Side-chain changes in a minibinder against a bacterial ester cyclase

The target was a bacterial ester cyclase, or possibly one domain of it. The site lay mainly along its beta strands, where aliphatic and aromatic side chains formed a hydrophobic surface with a few charged residues nearby.

Target sequence: MAGTLEIKELARKLYEDFWTEHDDAVADEIIAADFVDHHVPPEYPPGPEGLRRWAANTRGGFPDFKIKIHRIIAEAEWLACHIEFGGTHTGDFNGIAPTGQYAGAQAISIFRVSEGQFIESWEFADVPGFLEPLGMVLSPVDG

Starting sequence of the 75-residue binder: HRRRRRIRVVIRFENVDVPQMLRGSILALELFRRLVRRHPDAEVEVIVDLRSADGDEFSLRFSASPDAGNLRLVR

Structure prediction before any mutation:
Amino acid sequence: MAGTLEIKELARKLYEDFWTEHDDAVADEIIAADFVDHHVPPEYPPGPEGLRRWAANTRGGFPDFKIKIHRIIAEAEWLACHIEFGGTHTGDFNGIAPTGQYAGAQAISIFRVSEGQFIESWEFADVPGFLEPLGMVLSPVDG
Amino acid sequence: HRRRRRIRVVIRFENVDVPQMLRGSILALELFRRLVRRHPDAEVEVIVDLRSADGDEFSLRFSASPDAGNLRLVR
Repeated sequence: MAGTLEIKELARKLYEDFWTEHDDAVADEIIAADFVDHHVPPEYPPGPEGLRRWAANTRGGFPDFKIKIHRIIAEAEWLACHIEFGGTHTGDFNGIAPTGQYAGAQAISIFRVSEGQFIESWEFADVPGFLEPLGMVLSPVDG
Repeated sequence: HRRRRRIRVVIRFENVDVPQMLRGSILALELFRRLVRRHPDAEVEVIVDLRSADGDEFSLRFSASPDAGNLRLVR
């Protein structure tokens, strides 16, 4: 269906153009102003600015950070993406000095889409598996 | 100096749509976090398999090692 292909193209723009190719302006195109990212800490603003700040934090620790798409399902306003992400820890990340280690994980990211933009997202990743090579542990904070 | 225990849980969801994949993933992550918190000396592994009505399959693995217990705080 044409709508399904357009929704799947949003995932490509997010993971390839924005995350991997560092085209930060793409966020204004694909992310709704009131976008809520349930994965990101609440101090980040909603919408495209929150995504750009989250990405800048990630790239600060992992300048070569990439996201690879394994599979995309689009169903009406829903999008489910199976992804793999990672990079080499060569910068400061959340107060942890560079370790030089590669860190990566797989995730399922789920989105709601409206009017050609992401309006809501969840991500489920093996965060402990990502952090372990770096010598990091999760904070015991309400999820 | 402690006995190492392993806790492994596999959760399978068949014929799920995307909203149901979301609920299943939330459940699996909450279970994983609870198991890690309650069993700090165990290796914990939770695997969630999600199969759509069209046959697409997503699989996630959450894992934690007890040897990382000395690194339980993040700044």

All structures and binding outcomes described here were computed, not measured.

In the starting model, the binder's first helix set Val18 and Pro19 against target Trp78, and gathered Leu22, Ser25, Ile26 and Leu29 around target Phe124. The binder's third strand ran from target Arg71 past Ile108 to Phe124, and its fourth strand touched target Val137. Each variant was made from the best design so far, called the current lead, and compared with it.

The first variant changed binder proline 19 to methionine and aspartate 56 to methionine. Pro19, in the helix, had rested on target Trp78, while Asp56, in the third strand, had touched target Ile73 and formed a salt bridge with Arg71. The predicted outcome was a large loss of binding. The binder sat differently, with Met19 on target Arg71 and Ile73 and Met56 on target His82. Losing the charge pair may have helped displace it, but neither change was tested alone.

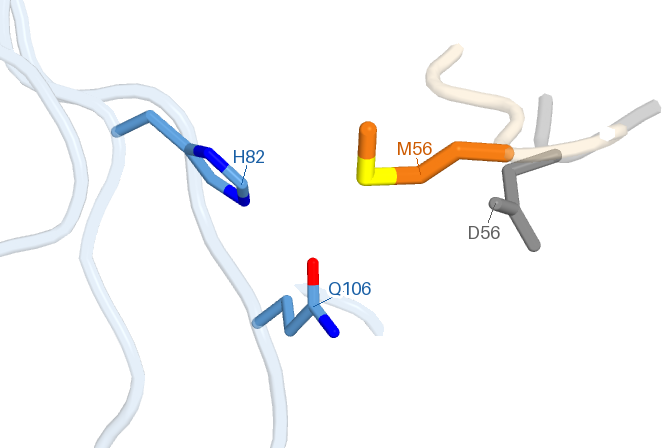
Aspartate 56 to methionine near target His82 and Gln106, with the old side chain gray, the new one orange and target residues blue. Only one of the repeated predictions is pictured each time, with dashes for its possible hydrogen bonds; the text follows the consensus of the predictions, so the two can differ.

Next, binder isoleucine 26, which lay against target Phe124 from the helix, was changed to valine. This left the modelled grip essentially unchanged, and the starting design remained the current lead. Valine still reached Phe124, which suggested that isoleucine's extra carbon added little. Elsewhere, binder Leu71 lost its packing against target Val137.

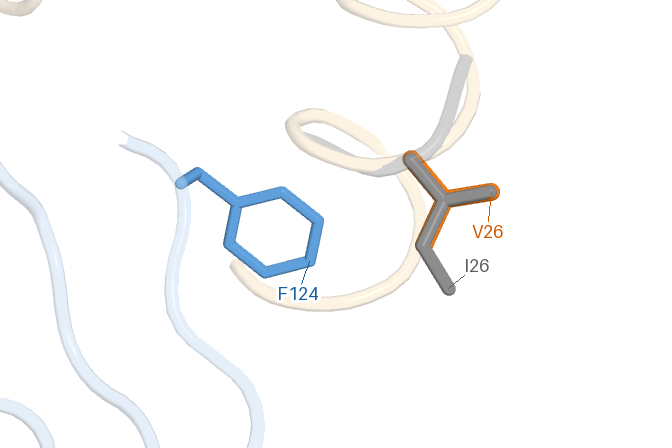
Isoleucine 26 to valine, beside target Phe124.

In a binder loop, alanine 68, which had only grazed target Val137, was changed to proline. The variant's predicted grip was far looser than before, and it could not be placed reliably on the target. So faint a contact hardly explained the loss; proline may have forced an unsuitable backbone shape on the loop.

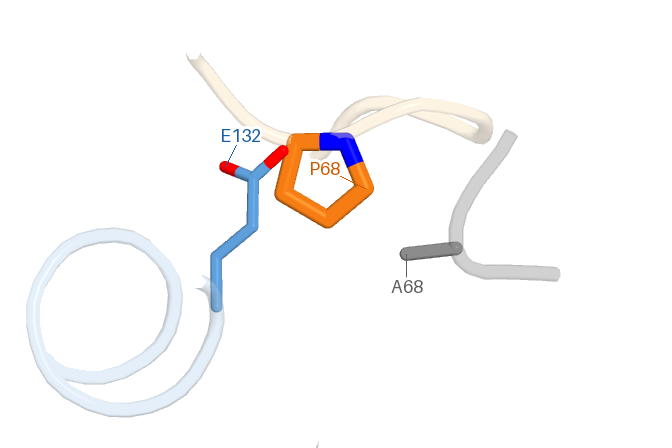
Alanine 68 to proline, shown with target Glu132.

The following variant changed binder valine 18 to isoleucine and phenylalanine 62 to glutamine. Val18, in the helix, had touched target Glu75, Trp78 and Ala80, with a backbone hydrogen bond to Glu75. Phe62, in the third strand, had leaned on target Phe124. Given this pair, binding was expected to improve, and both entered the current lead.

Ile18 kept the old contacts and added target Ile73, Ala74 and Leu79, while Gln62 hydrogen-bonded to the backbone of target Ala125. Binder Met21 and Leu60 gained packing against target Ile73 and Ala125 respectively, though binder Leu71 eased off Val137. Fuller hydrophobic packing or the new bond could have accounted for the gain.

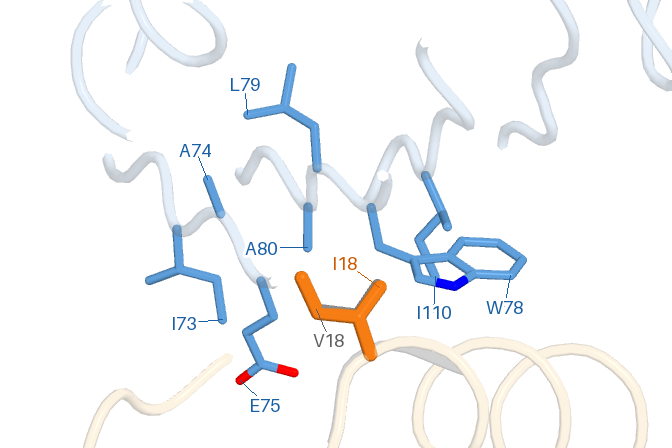
Valine 18 to isoleucine, among target Ile73, Glu75, Trp78 and Ala80.

Binder arginine 61, a third-strand residue in marginal contact with target Asp126, was then changed to glutamate. No net effect on computed binding followed, and the change was not kept. Glu61 stayed just as peripheral, probably too far from the aspartate for a charge reversal to matter.

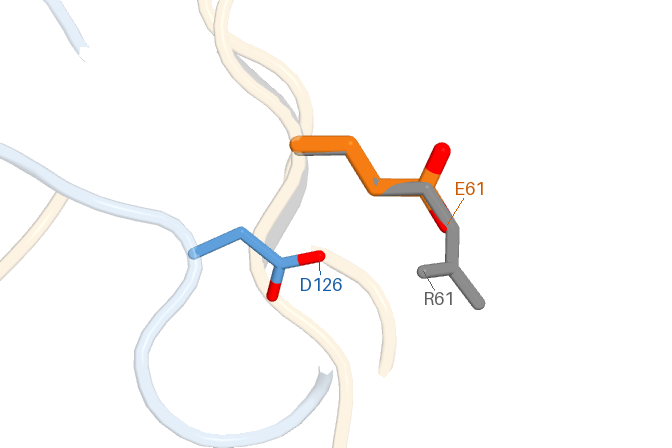
Arginine 61 to glutamate, near target Asp126.

Another variant changed binder serine 59 to aspartate and asparagine 70 to serine. Ser59, in the third strand, had skimmed target His82, Gln106 and Ile108, and the loop residue Asn70 had brushed target Gly135. The outcome was a severe predicted loss of binding, with no dependable bound arrangement. A charge near hydrophobic Ile108 may have been costly, though these slight contacts left the cause open.

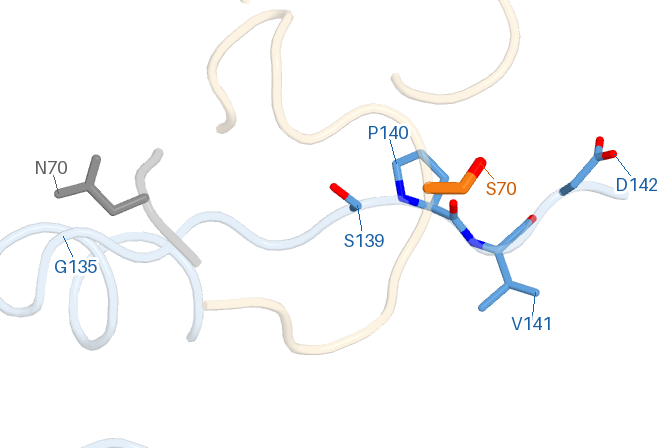
Asparagine 70 to serine, shown with target Gly135, Ser139 and Val141.

On the binder's fourth strand, leucine 71 was changed to methionine. The leucine had made only light contact with target Gly135, Met136 and Val137. Grafting methionine onto the current lead left its modelled grip much the same, so leucine stayed. Met71 settled against Val137, apparently an even exchange between similarly sized hydrophobic side chains.

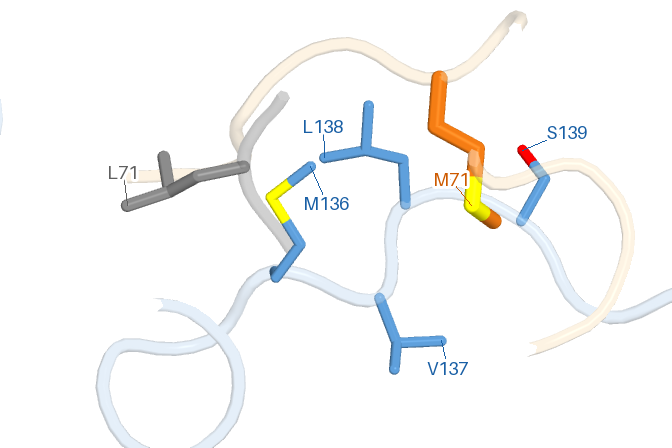
Leucine 71 to methionine, alongside target Met136 through Ser139.

Four binder changes then came together: leucine 50 to aspartate, glutamine 62 to valine, serine 63 to alanine and leucine 71 to valine. Gln62 had bonded to the backbone of target Ala125. The others had barely reached the target, Leu50 at Ile108, Ser63 at Asp126 and Pro128, and Leu71 at Gly135 through Val137. The predicted grip was much looser, and no convincing complex emerged. Replacing a second-strand leucine with a charge might have disturbed the binder's fold, although no single change could be blamed.

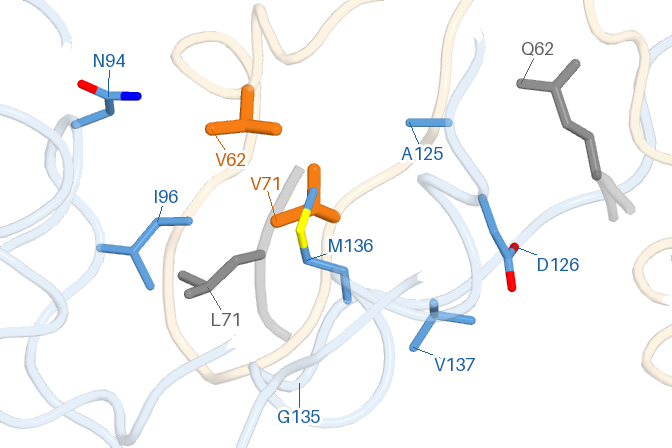
Leucine 71 to valine and glutamine 62 to valine, with target Ala125, Asp126 and Gly135 through Val137.

Within the binder's third strand, leucine 60 was changed to tyrosine and serine 63 to tryptophan. Leu60 had nestled against target Ile108, Phe124 and Ala125, while Ser63 had grazed target Asp126 and Pro128. Binding was expected to be greatly diminished, and the binder's position became uncertain. One or both rings may have been too bulky for the space along this strand.

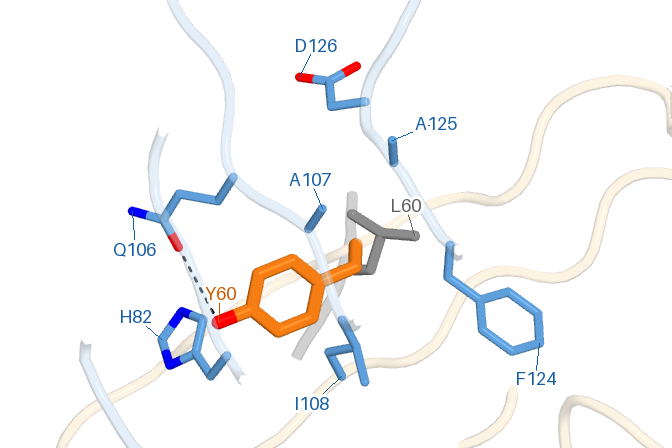
Leucine 60 to tyrosine, among target Gln106, Ile108, Phe124 and Ala125.

Binder glutamine 62, the hydrogen-bond partner of target Ala125, was next changed to tyrosine. Little followed for predicted binding, and glutamine was retained. Tyr62 only skirted target Phe124, Ala125 and Asp126, while binder Phe32 and Leu60 lost their packing against target Pro128 and Ala125 respectively. The glutamine's hydrogen bond therefore seemed dispensable.

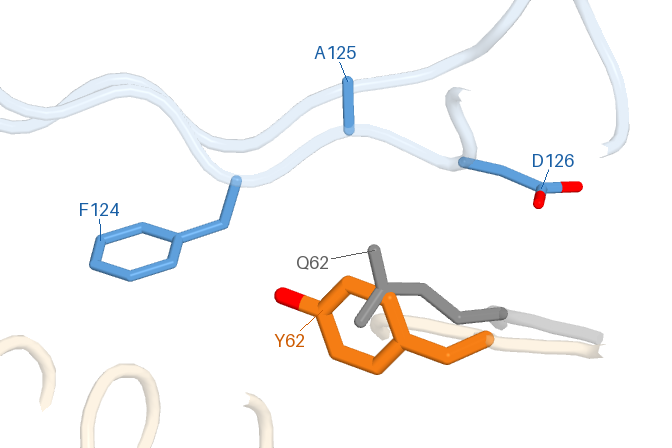
Glutamine 62 to tyrosine, near target Phe124, Ala125 and Asp126.

The next variant changed binder serine 25 to lysine, valine 36 to alanine, leucine 50 to asparagine and arginine 61 to glycine. Ser25 had sat against target Phe124, Val36 had lacked a stable contact, and Leu50 and Arg61 had brushed target Ile108 and Asp126 respectively. The computed outcome was a large loss of binding, without a trustworthy placement. Lysine may have suited the hydrophobic patch poorly, or the other changes may have weakened the fold.

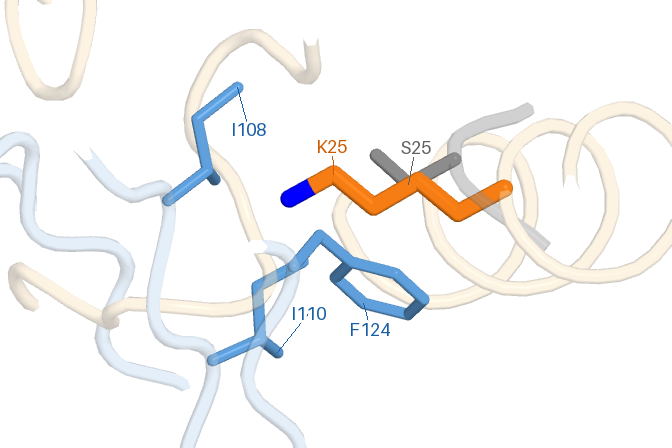
Serine 25 to lysine, with target Ile108, Ile110 and Phe124.

Binder isoleucine 26 to valine was then paired with glutamate 57 to proline. Ile26 had touched target Phe124, and Glu57, in the third strand, had just reached target Arg71. Adding the pair to the current lead sharply loosened its predicted grip and left no reliable pose. Because valine had been tolerated in the starting design, suspicion fell on proline, which lacks the backbone amide hydrogen used in strand pairing.

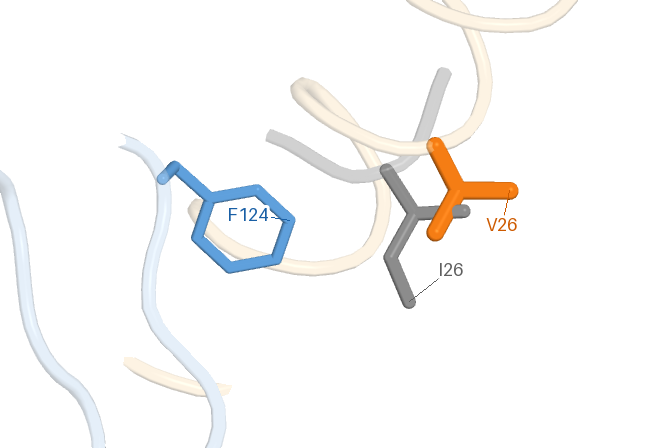
Isoleucine 26 to valine, shown with target Phe124.

A further variant changed binder valine 36 to alanine, glutamate 57 to aspartate, glycine 69 to alanine and valine 74 to phenylalanine. Val36 in the helix and Gly69 in a loop had held no lasting contact. Glu57 had grazed target Arg71, and fourth-strand Val74 had grazed target Ser139 and Val141. The modelled grip was far looser than before, and the complex was poorly defined. The contacts did not explain why.

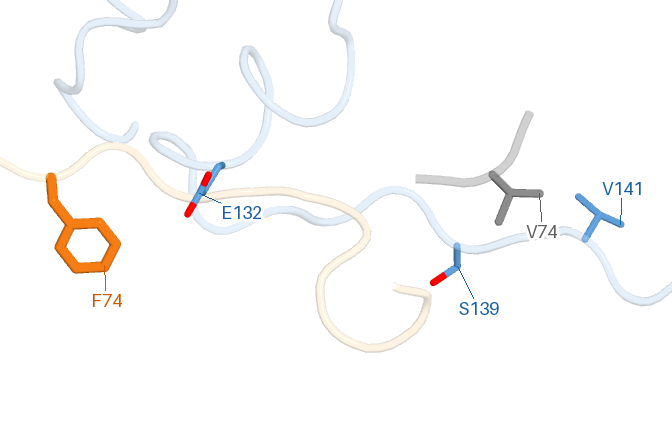
Valine 74 to phenylalanine, near target Glu132, Ser139 and Val141.

Binder isoleucine 18 was changed to arginine, along with serine 63 to leucine. Ile18 had filled the target patch around Ile73, Trp78 and Ala80, whereas Ser63 had lain at the fringe of target Asp126 and Pro128. Given these changes, much weaker binding was expected, and no clear docking position was found. A charged side chain in that hydrophobic patch was a plausible cause, though the leucine could have contributed.

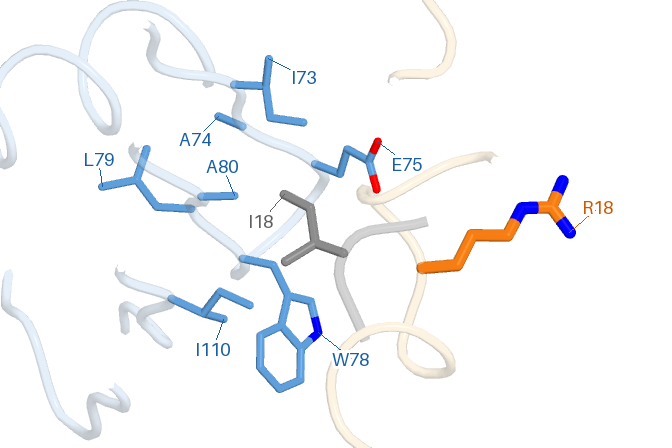
Isoleucine 18 to arginine, among target Ile73, Glu75, Trp78 and Ala80.

In the binder's helix, proline 19 was changed to phenylalanine and arginine 37 to tyrosine. Pro19 had rested on target Trp78, and Arg37 had made no consistent contact. A marked impairment of predicted binding followed, with no settled pose. Both variants that replaced Pro19 fared badly, hinting that its compact ring suited Trp78, but each carried a second change.

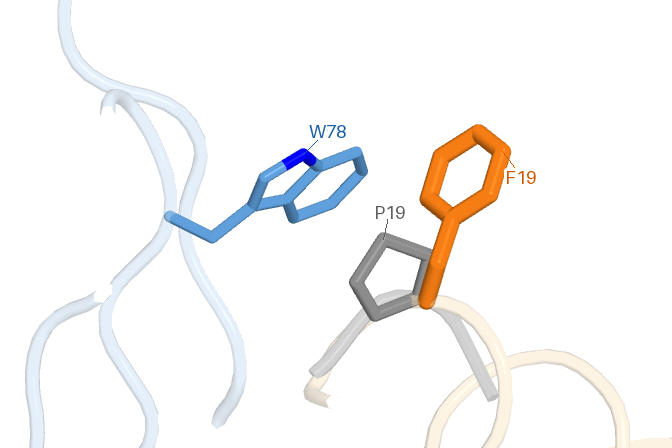
Proline 19 to phenylalanine, beside target Trp78.

Binder phenylalanine 58 was then changed to isoleucine. From the third strand, its ring had covered target Arg71, Ile73, Ala80, Cys81, His82 and Ile108. The outcome was a predicted gain in binding, and this variant became the current lead.

Ile58 gave up Ala80 and Cys81 but kept the rest. Binder Ser59 gained a backbone hydrogen bond to target His82, and binder Leu60 reached target Gln106 and Ala107, although binder Asp56 lost its packing against Arg71. The smaller, beta-branched side chain probably let the strand lie closer, so that the benefit appeared at its neighbours.

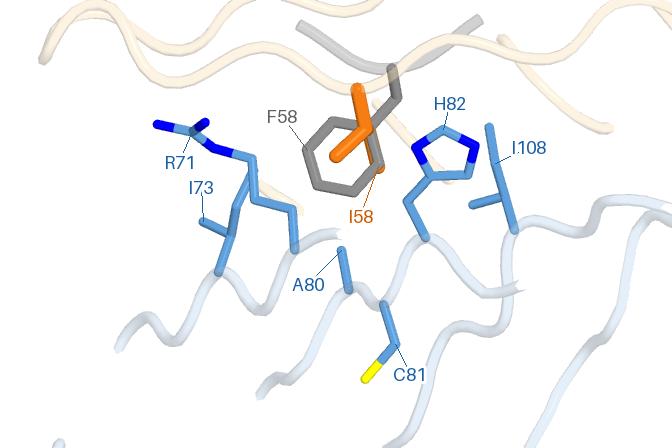
Phenylalanine 58 to isoleucine, among target Arg71, Ile73, His82 and Ile108.

The following variant changed binder arginine 2 to proline, serine 25 to leucine, isoleucine 26 to glutamate and arginine 75 to phenylalanine. Arg2, in a loop, had made no steady contact. Ser25 and Ile26 had touched target Phe124, and Arg75, ending the fourth strand, had touched target Leu138. Grafting these on improved the modelled grip, and all four passed into the current lead.

Leu25 spanned target Ile108, Ile110 and Phe124, Glu26 still met Phe124, and Pro2 remained unengaged. Phe75 lay along target Leu138, Ser139 and Pro140, making backbone-to-backbone hydrogen bonds with Ser139 and Val141. Binder Ile18 and Arg72 also reached target Ile110 and Ser139 respectively, and binder Ser65 gained a backbone hydrogen bond to target Glu132. Better hydrophobic coverage and strand pairing were both plausible reasons, though the changes were not separated.

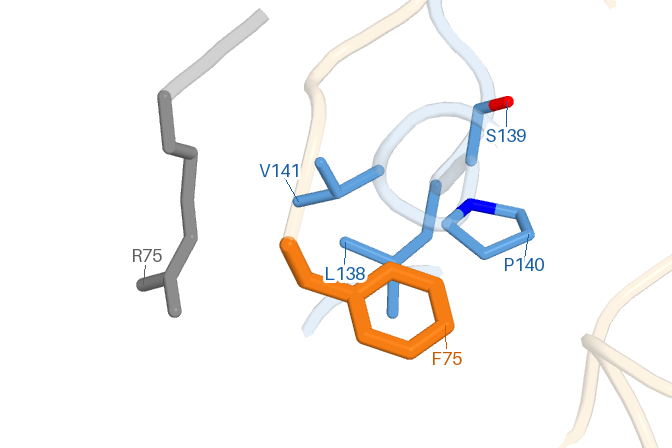
Arginine 75 to phenylalanine, alongside target Leu138 through Val141.

Binder alanine 68, by now resting on target Glu132, was changed to leucine. The predicted grip was hardly tighter or looser than before, and alanine stayed. Leu68 merely brushed target Val137. Binder Ser65 and Asp67 gained hydrogen bonds to target Glu132 and Ser139 respectively, and binder Leu71 met target Ile96, but binder Phe75 lost its bond to Val141. These shifts may have cancelled out.

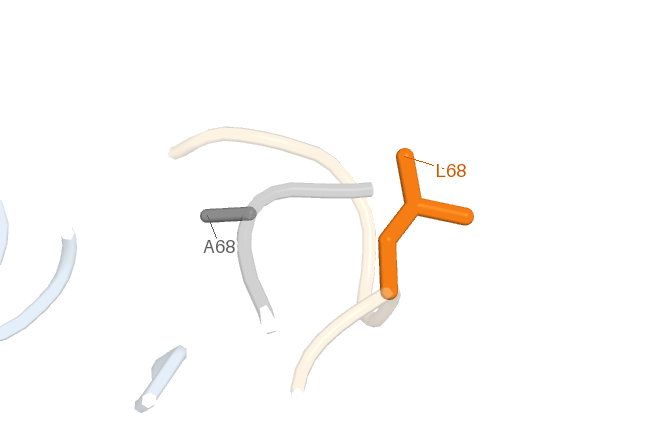
Alanine 68 to leucine in the binder.

Another variant changed binder leucine 25 to isoleucine, isoleucine 58 to valine, valine 74 to isoleucine and phenylalanine 75 to tyrosine. Leu25 had covered target Ile108, Ile110 and Phe124, and Ile58 had met target Arg71, Ile73, His82 and Ile108. Val74 had touched target Val141, while Phe75 had engaged target Leu138 through Val141. Given this set, binding was expected to be greatly diminished.

Ile25 lost target Ile110, Val58 lost target Arg71 and Ile73, Ile74 held no stable contact, and Tyr75 kept only target Leu138, without the backbone bonds. Binder Phe32, Arg37 and Ser63 also lost contacts, though binder Ala68 gained one with target Val137. Chemically conservative changes had apparently eroded the fit in several places at once.

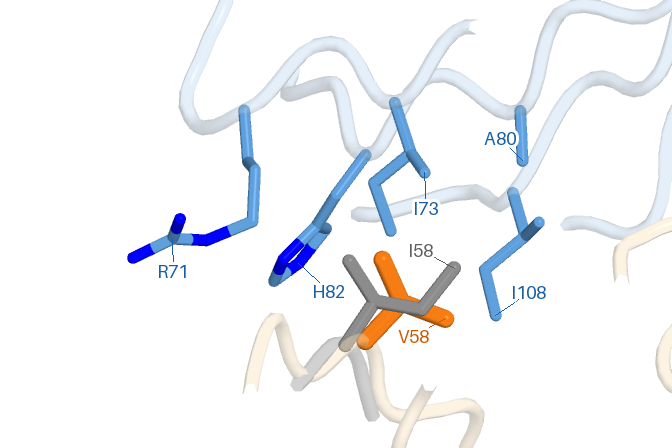
Isoleucine 58 to valine, among target Arg71, Ile73, His82 and Ile108.

The best design overall thus carried arginine 2 to proline, valine 18 to isoleucine, serine 25 to leucine, isoleucine 26 to glutamate, phenylalanine 58 to isoleucine, phenylalanine 62 to glutamine and arginine 75 to phenylalanine. It was predicted to bind far better than the starting design, and its interface was modelled with confidence.

Final sequence: HPRRRRIRVVIRFENVDIPQMLRGLELALELFRRLVRRHPDAEVEVIVDLRSADGDEISLRQSASPDAGNLRLVF

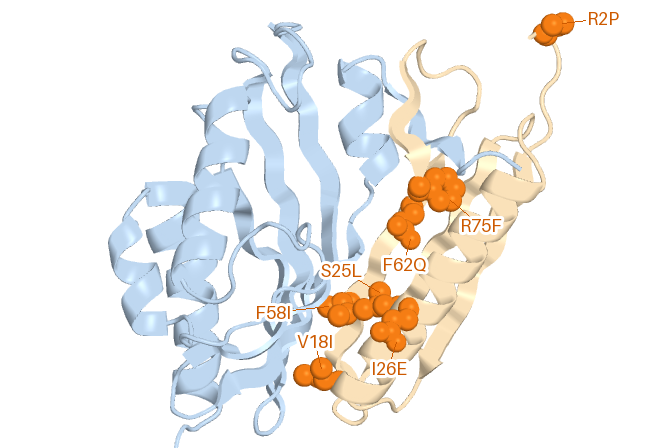
The final complex, with the target pale blue, the binder pale orange and side chains that differ from the start as orange spheres.

The predictions favored a binder whose helix covered the target's hydrophobic strands with well-fitted nonpolar side chains. That meant binder Ile18 and Pro19 at target Trp78, binder Leu22 and Leu25 across target Ile110 and Phe124, and binder Leu29 at Phe124. Binder position 26 appeared less demanding. On the third strand, the preferred arrangement put binder Asp56 opposite target Arg71, isoleucine rather than phenylalanine at 58, and leucine at 60 over target Ile108, with glutamine or tyrosine acceptable at 62. The fourth strand paired with the target's backbone from Gly135 to Val141, while binder Leu71, Leu73 and Phe75 supplied hydrophobic packing.

The predictions disfavored proline at binder position 68 and probably at 57. With less certainty, because these changes came in combinations, they also argued against positive charges at 18 and 25, polar residues at 50, bulky rings at 60 and 63, shortening Ile58 to valine, and giving up Pro19 or the Asp56 salt bridge.